Designing a minibinder against CheW

The target is chemotaxis protein CheW from a Xanthomonadales bacterium.

Target sequence: MESRDLRGLLMTVTNGRVLLPNASVAEVITFSEPERVSNAPEWLFGRIRWRGWRIPLISFSLLAGMALEERVEGARVAVVKALDDPLRLPYIGVLTQGFPRLTTVSPDILVPNLDFSGERPGVLINLMLRDDQVVIPDLEAIESALRDVFANAA

Starting binder: SIYAILALLAVYKLFRRYIERRDGRGSKDGRGRRRSRYEREFDEFFDELADLFEEALRRIRRR

Co-folded model of the target and the binder:
């Protein structure tokens, strides 16, 4: 008889929040200066080192067109597990403002997002959780964009 | 209100489209068959979220 609420991680990014499964975030680390990638798009800051890996560091807000500029002062990096082709790109660093919060999602807090018609790069779904504008990212699309950038570097 | 119902229905349809694309991708690619624990957990999260939207719609329609 009891309905189970869904738990997810809510990450604060510039001009919005991103909802992901708890399992998606491997670690949250302090921002460190990335190694630049030549001719990279604005949303790809470069690569950072994490646990023996060199992982791309991105701004989701720039990628998705949610912001025109991004600030890194005081930021953290959520290390997100990739879904597609984990042998070549196992993790992606995503710039975040503070620590992701474990959030309970229930039918009572799901509110329609009237601005749900626009397609944005890297966005699967726009929604509202109470007063928060929340985005569900299209991880596969983000991973594909990264692969395209690195393939052109060859 | 009627607008709330329409908006929730629109979001629910987007979830269902994503789920269908996900299932078709596994069939189209034929690779990996999503055997990793993480991939399964990710897919289950979206299935549960879609169920929450369906329940929200049901609650509004009762009123």
């Amino acid at each position: 008889m009891e309905s189970r609420d869904l738990r997810g991680l809510l990450m604060t990014v510039t001009n919005g929040r991103v909802l992901l499964p708890n399992a998606s975030v491997a670690e949250v680390i302090t921002f460190s200066e990335p190694e630049r990638v030549s001719n990279a798009p604005e949303w790809l800051f470069g690569r950072i080192r994490w646990r023996g890996w060199r992982i791309p560091l991105i701004s989701f807000s720039l990628l998705a067109g949610m912001a025109l500029e991004e600030r890194v002062e005081g930021a953290r990096v959520a290390v997100v597990k990739a879904l597609d082709d984990p042998l070549r790109l196992p993790y992606i660093g995503v710039l975040t403002q503070g620590f992701p919060r474990l959030t309970t999602v229930s039918p009572d807090i799901l509110v329609p997002n009237l601005d749900f018609s626009g397609e944005r790069p890297g966005v699967l779904i726009n929604l509202m959780l109470r007063d928060d504008q929340v985005v569900i990212p299209d991880l596969e699309a983000i991973e594909s964009a990264l692969r395209d950038v690195f393939a052109n570097a060859a | 209100s009627i607008y709330a119902i329409l908006a929730l229905l629109a979001v629910y349809k987007l979830f269902r489209r994503y789920i269908e694309r996900r299932d078709g991708r596994g069939s189209k690619d034929g690779r990996g068959r999503r055997r990793s624990r993480y991939e399964r957990e990710f897919d289950e999260f979206f299935d549960e979220l879609a169920d929450l939207f369906e329940e929200a719609l049901r609650r509004i329609r009762r009123r």

All structures and binding outcomes here are predictions, with no measured affinities behind them.

1. Problem: How does the starting binder respond to Y38Q, F42M and L52V in its second helix?

Solution: Predicted affinity falls sharply, and no reliable binding mode emerges. In the starting design, Y38 hydrogen-bonds to the target's S24 and K81 backbone, F42 rests against target P21, L83 and L139, and L52 meets target L6, V105 and P107. Removing both rings and shortening the leucine probably strips away too much packing.

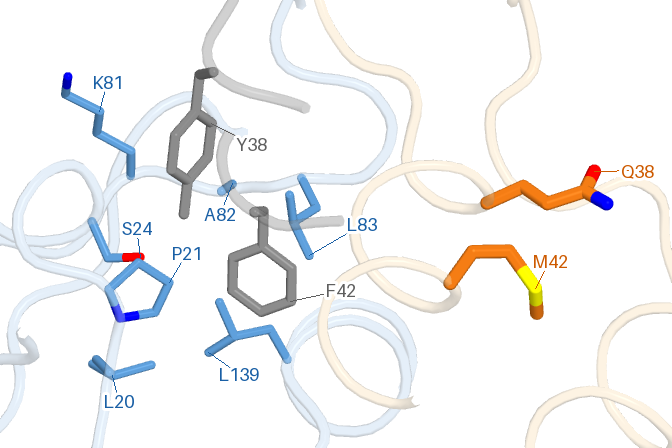
F42M and Y38Q overlaid on the earlier pose near target P21, S24, K81 and L83, with old side chains gray, new ones orange and target residues blue. The close-ups each come from a single predicted structure, whose polar contacts are dashed; the description keeps to bonds found in a majority of the models.

2. Problem: What do F15S, F45D and L52M do to the starting design?

Solution: They are predicted to be severely damaging, leaving the binder's placement uncertain. F15, in the first helix, originally touches target I125, while F45, in the second, covers target L6, G8, L19, L20 and P21. Aspartate would be costly to bury on that nonpolar patch, though its effect cannot be separated from the other mutations.

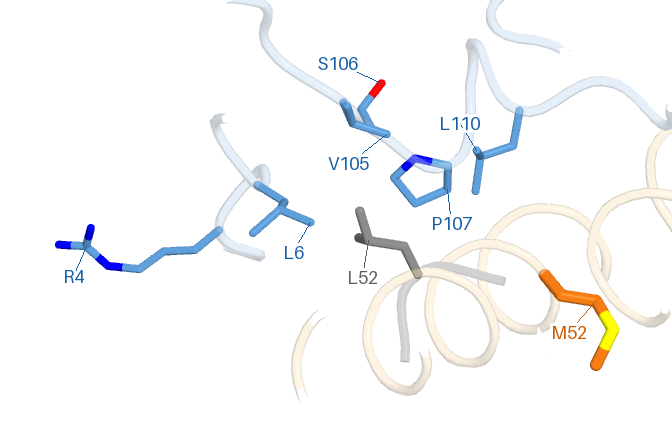
L52M overlaid on the earlier pose beside target L6, V105 and P107.

3. Problem: Suppose the first helix takes A7R and L8S, and the second F53L. What follows?

Solution: This design outperforms the start in silico, and all three mutations carry forward. Binder positions 7 and 8 let go of target P112. Where F53 met target L110 and L127, leucine keeps L127 and reaches V111 and P112, while neighboring L52 picks up target S106 and L110. Leucine may fit this hydrophobic stretch better than a rigid ring, but it is not tested alone.

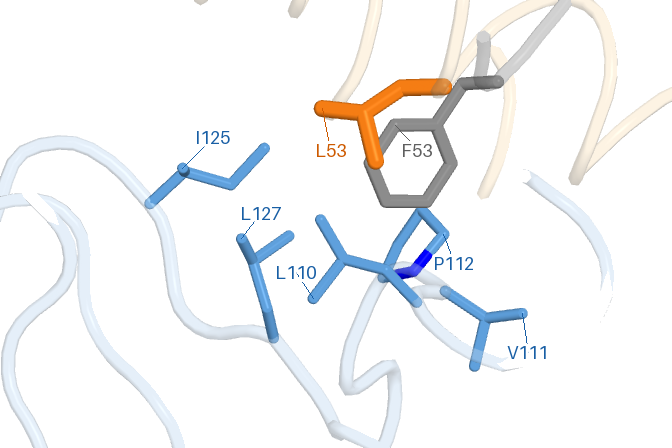
F53L among target L110, V111, P112 and L127.

4. Problem: How do K13R, D29G and L52V compare with the best design so far?

Solution: Computed binding goes down. Binder positions 13, in the first helix, and 29, in the loop, make no lasting target contact before or after. Valine at 52 gives up target V105 and S106 while gaining D5, and Y38 loses its hydrogen bonds. The shorter side chain may seat the helix less well.

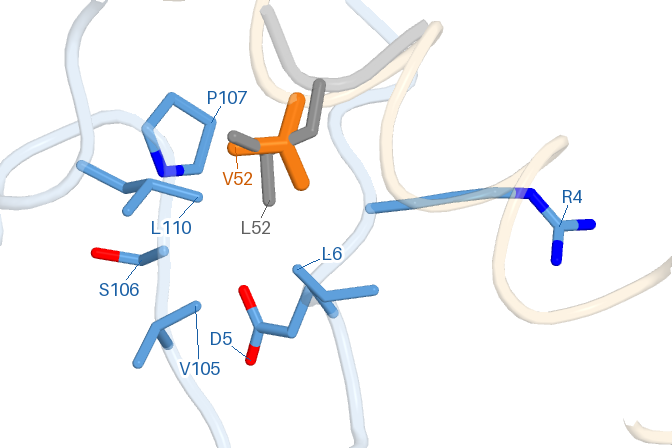
L52V beside target D5, L6, V105, S106 and P107.

5. Problem: What happens with E41N, F46Y and E55A, all in the second helix?

Solution: The combination is computed to be strongly unfavorable, and the binder shifts. N41 still touches target A23, but A55 hardly reaches target P107. Y46 leaves target L124 and I136 for P21, and Y38 loses its hydrogen bond to target S24. The added hydroxyl may be unwelcome in the nonpolar site that F46 occupies.

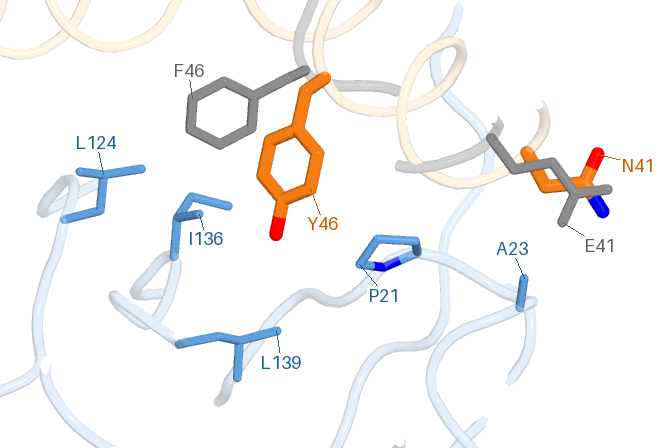
F46Y and E41N near target P21, A23, L124 and I136.

6. Problem: What is the effect of L14M and R25F in the first helix, with E48M in the second?

Solution: The design underperforms in silico. L14 only grazes target L124 and I125, as R25 does target L83 and E140, and neither replacement holds a contact. R25F also removes a positive charge near that glutamate. However, M48 settles against target L6 and Y18 gains a hydrogen bond to target E140, so the contacts do not clearly explain the decline.

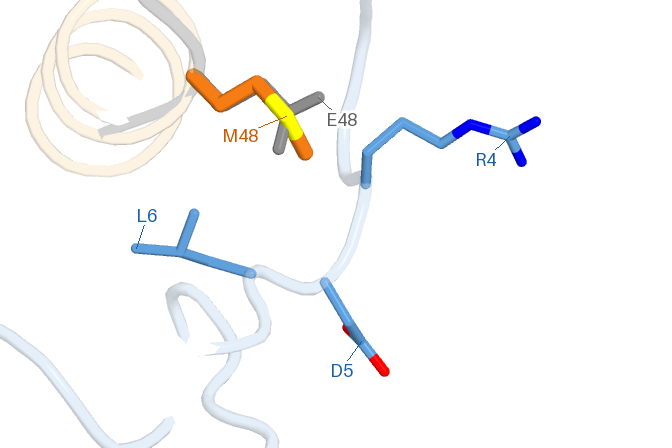
E48M beside target R4, D5 and L6.

7. Problem: How does the binder fare with R25A, F42W and L52V?

Solution: Predicted affinity falls. W42 keeps the phenylalanine's partners and adds target L20 and P137, but V52 again loses target V105 and S106, and A25 is out of reach of the target. Any benefit from the larger ring seems insufficient to offset the other changes.

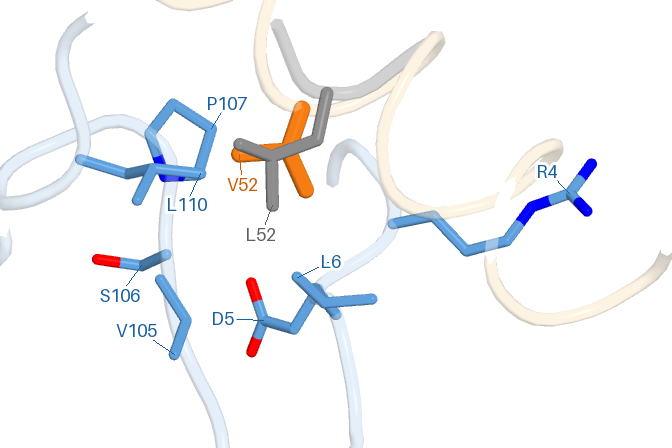
L52V near target L6, V105, S106, P107 and L110.

8. Problem: What comes of D23L in the first helix, with A56S and I60R in the second?

Solution: The set is predicted to be advantageous and joins the earlier three mutations in the best design so far. Like alanine, S56 sits against target P107, but its hydroxyl also hydrogen-bonds to the target backbone at P107 and L110. R60 retains isoleucine's contact with target V111, position 23 stays off the interface, and Y18 bonds to target E140. Serine's pairing with the backbone is a plausible, though unisolated, source of the gain.

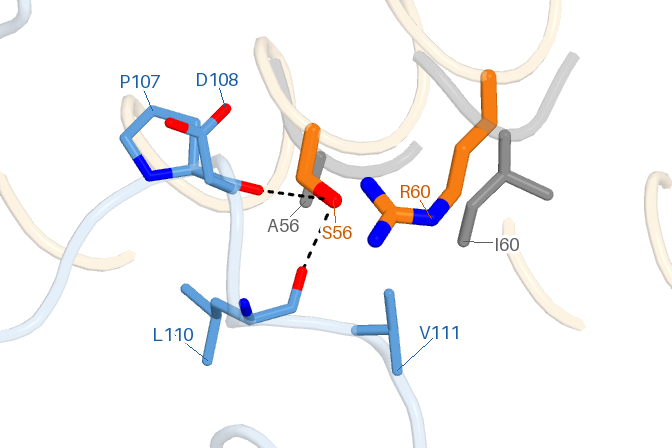
A56S and I60R beside target P107, D108, L110 and V111.

9. Problem: On this updated binder, what do E39Q, F42M and L52V do?

Solution: Computed binding drops steeply. Position 39 only brushes target L83 with either side chain. M42 keeps target P21 and L83 but misses L139, while V52 trades target R4 and V105 for D5 and L110. Since L52V appears in milder setbacks too, losing the ring at 42 may add to the cost.

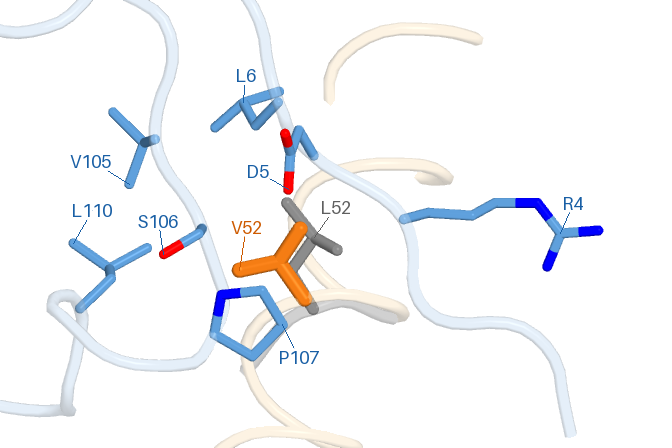
L52V among target R4, D5, L6, V105 and L110.

10. Problem: How does binding respond to V11I in the first helix, plus E41I and R59Q in the second?

Solution: The mutations are predicted to be tolerated, with essentially no change, and are not kept. I11 adds target P112 to valine's contact with I125. I41 drifts from target A23, and Q59 gives up arginine's salt bridge to target D108. Either these contacts matter little, or gains and losses cancel.

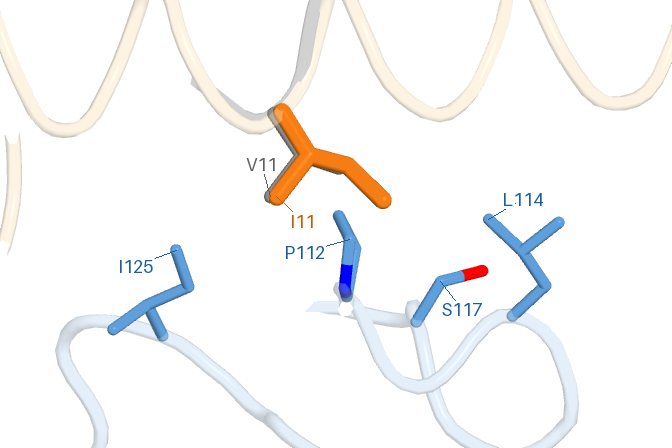
V11I near target P112 and I125.

11. Problem: What results from F46M, L49Y and L52V along the second helix?

Solution: The design badly underperforms in silico, with no dependable docking arrangement. In the best design so far, F46 lies against target P21 and I136, and L49 nestles among target L6, L19 and I136. Tyrosine may be too bulky and polar there, particularly with its neighbors also altered.

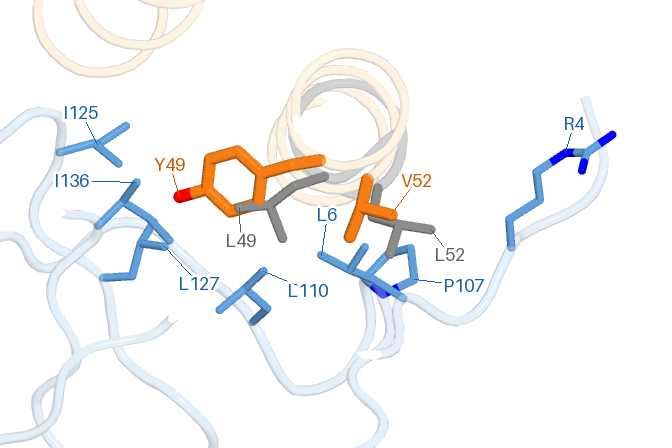
L49Y and L52V near target L6, P107, L110 and I136.

12. Problem: What do R22E, Y38F and F45E mean for the interface?

Solution: They are computed to be highly unfavorable, and the binder cannot be placed with confidence. R22E turns a first-helix salt bridge with target E140 into a likely repulsion. Y38F removes the hydroxyl available to target S24 and K81, and F45E puts a charge on the nonpolar patch around target L19. Any of these could contribute.

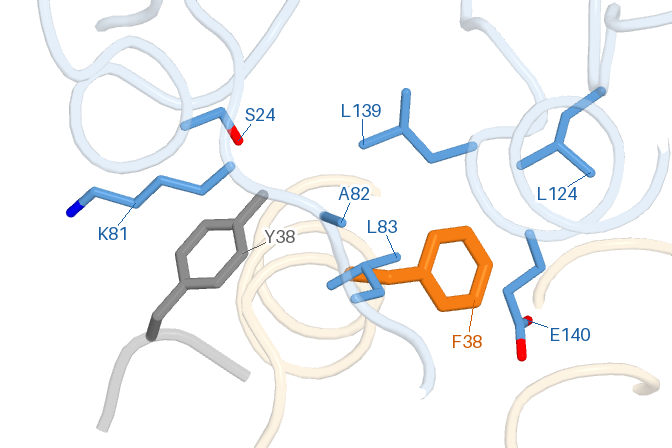
Y38F overlaid on the earlier pose near target S24, K81 and L83.

13. Problem: How do Y38R, L49V and L57F, all in the second helix, affect the design?

Solution: Predicted affinity falls a long way. R38 finds hydrogen bonds to the target backbone at A82 and P90, but abandons tyrosine's contacts with target A23, S24 and L83. V49 scarcely reaches target L6 and I136, and F57 loses leucine's contact with target P112. The new polar bonds apparently cannot replace so much packing.

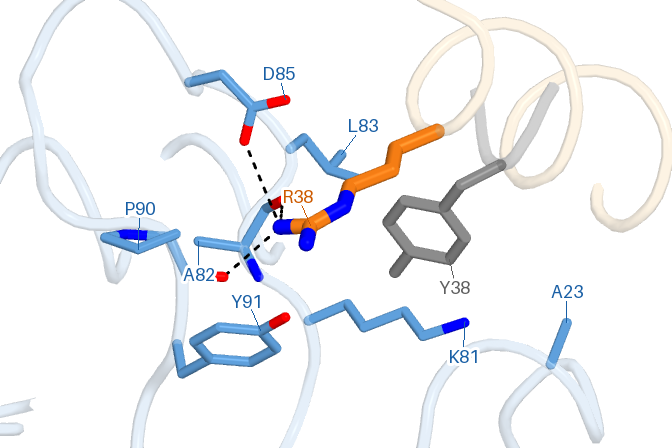
Y38R beside target K81, A82, L83 and P90.

14. Problem: What is the outcome of F42Y, F46N and S56N?

Solution: Together they are predicted to be very damaging, and the binder moves on the target. Y42 keeps its packing and adds hydrogen bonds to the target backbone at P137 and L139. However, N46 loses target P21 and only skims I136, and N56 bonds to target P107 but no longer L110. As with F46Y, polarity at 46 is a likely liability.

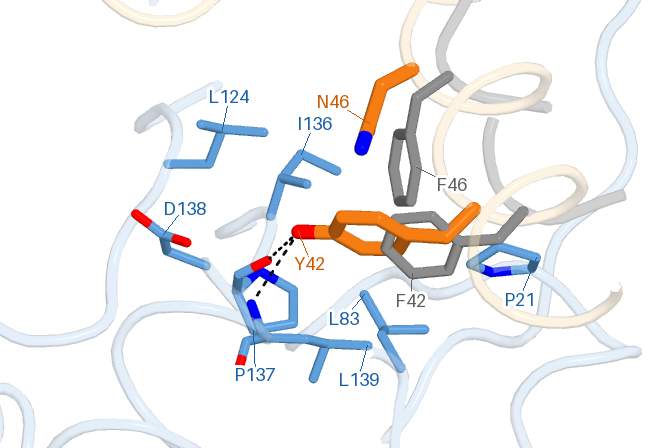
F42Y and F46N near target P21, I136, P137 and L139.

15. Problem: What happens when the second helix carries F45L, L49E and R59H?

Solution: Computed binding goes far down, and no trustworthy complex forms. L45 offers less surface than phenylalanine to the target patch around L19, E49 brings a charge where leucine meets target L6, L19 and I136, and H59 is unlikely to preserve the salt bridge to target D108. Since the design with R59Q holds steady, the first two mutations are the likelier causes.

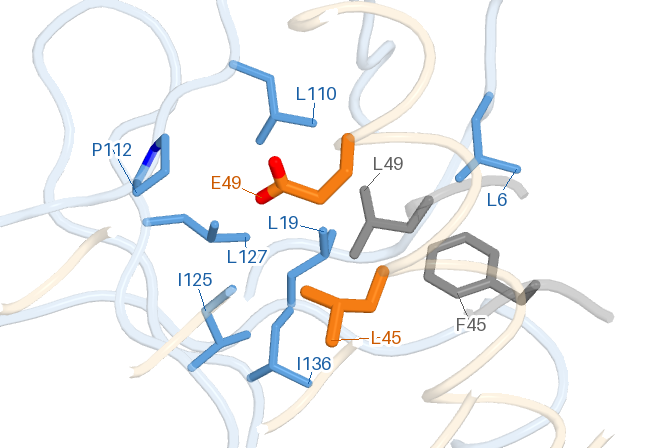
L49E and F45L overlaid on the earlier pose near target L6, L19 and I136.

16. Problem: What is the effect of Y38Q and F42M alongside D51A?

Solution: This design underperforms by a wide margin in silico. Q38 retains only a contact with target K81, without hydrogen bonds, M42 again misses target L139, and A51 loses the salt bridge to target R4. L52 is intact here, unlike in design 1, which strengthens the inference that the aromatic pair matters.

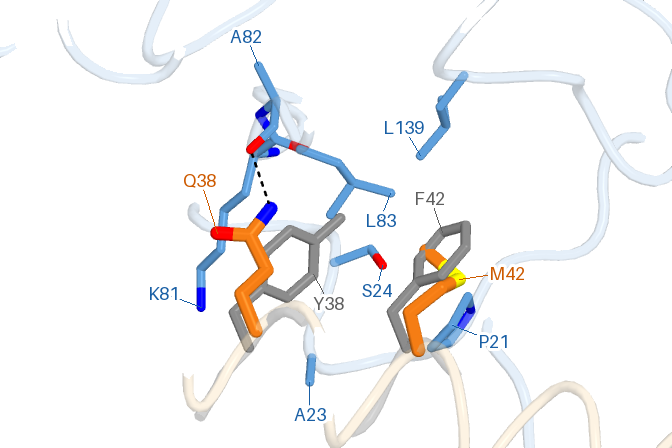
Y38Q and F42M near target S24, K81, L83 and L139.

17. Problem: How does the binder fare with V11W, E48L and R60Y?

Solution: Predicted affinity drops markedly. W11 keeps target I125 and reaches F116, but the binder's R7 loses target L114. L48 still touches target R4 and L6 without glutamate's salt bridge to R4, and Y60 leaves target V111. Lost charge pairing and crowding by tryptophan are both possible reasons.

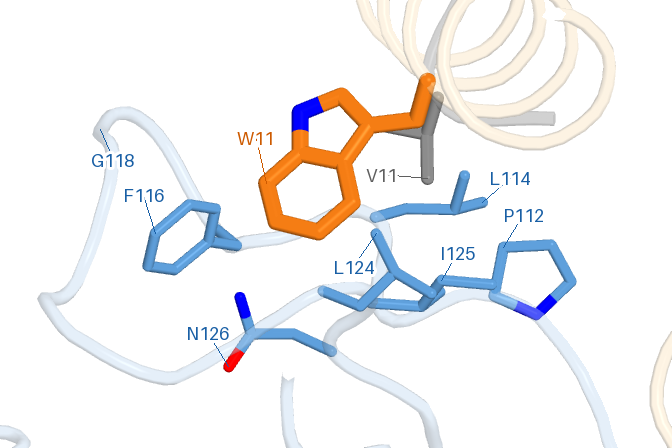
V11W near target L114, F116 and I125.

The best design overall is design 8, which carries A7R, L8S, D23L, F53L, A56S and I60R. It has a confidently modelled interface and far outperforms the starting binder in silico.

Final binder: SIYAILRSLAVYKLFRRYIERRLGRGSKDGRGRRRSRYEREFDEFFDELADLLEESLRRRRRR

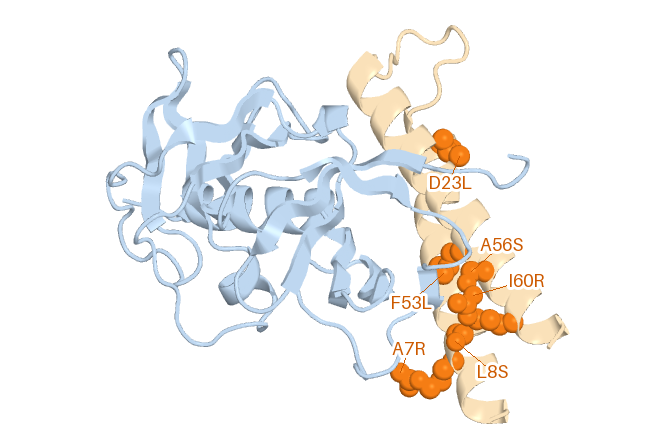
The final complex, with the target pale blue, the binder pale orange and side chains that differ from the start as orange spheres.

The predictions favor a continuous, mostly hydrophobic face on the binder's second helix, though mutations always come in groups, so individual preferences remain inferences. Tyrosine at 38 supplies both packing and hydrogen bonds at target S24 and K81. Phenylalanines at 42, 45 and 46 cover the target surface formed by L6, L19, P21, L83, I136 and L139. Leucines at 49, 52 and 53 extend that coverage toward target V105, P112 and L127, and a small serine at 56 pairs with the target backbone at P107 and L110.

Around this core, the favored design matches charges, with E48 and D51 facing target R4, and R22 and R25 facing target E140. Its first helix also rests V11 and F15 on target I125. The salt bridge from R59 appears more dispensable. The predictions argue against charge at 45 or 49, polar groups at 46, loss of the rings at 38 and 42, and shortening the leucines at 49 and 52. Larger side chains that merely add contacts bring no evident predicted gain in the combinations tried.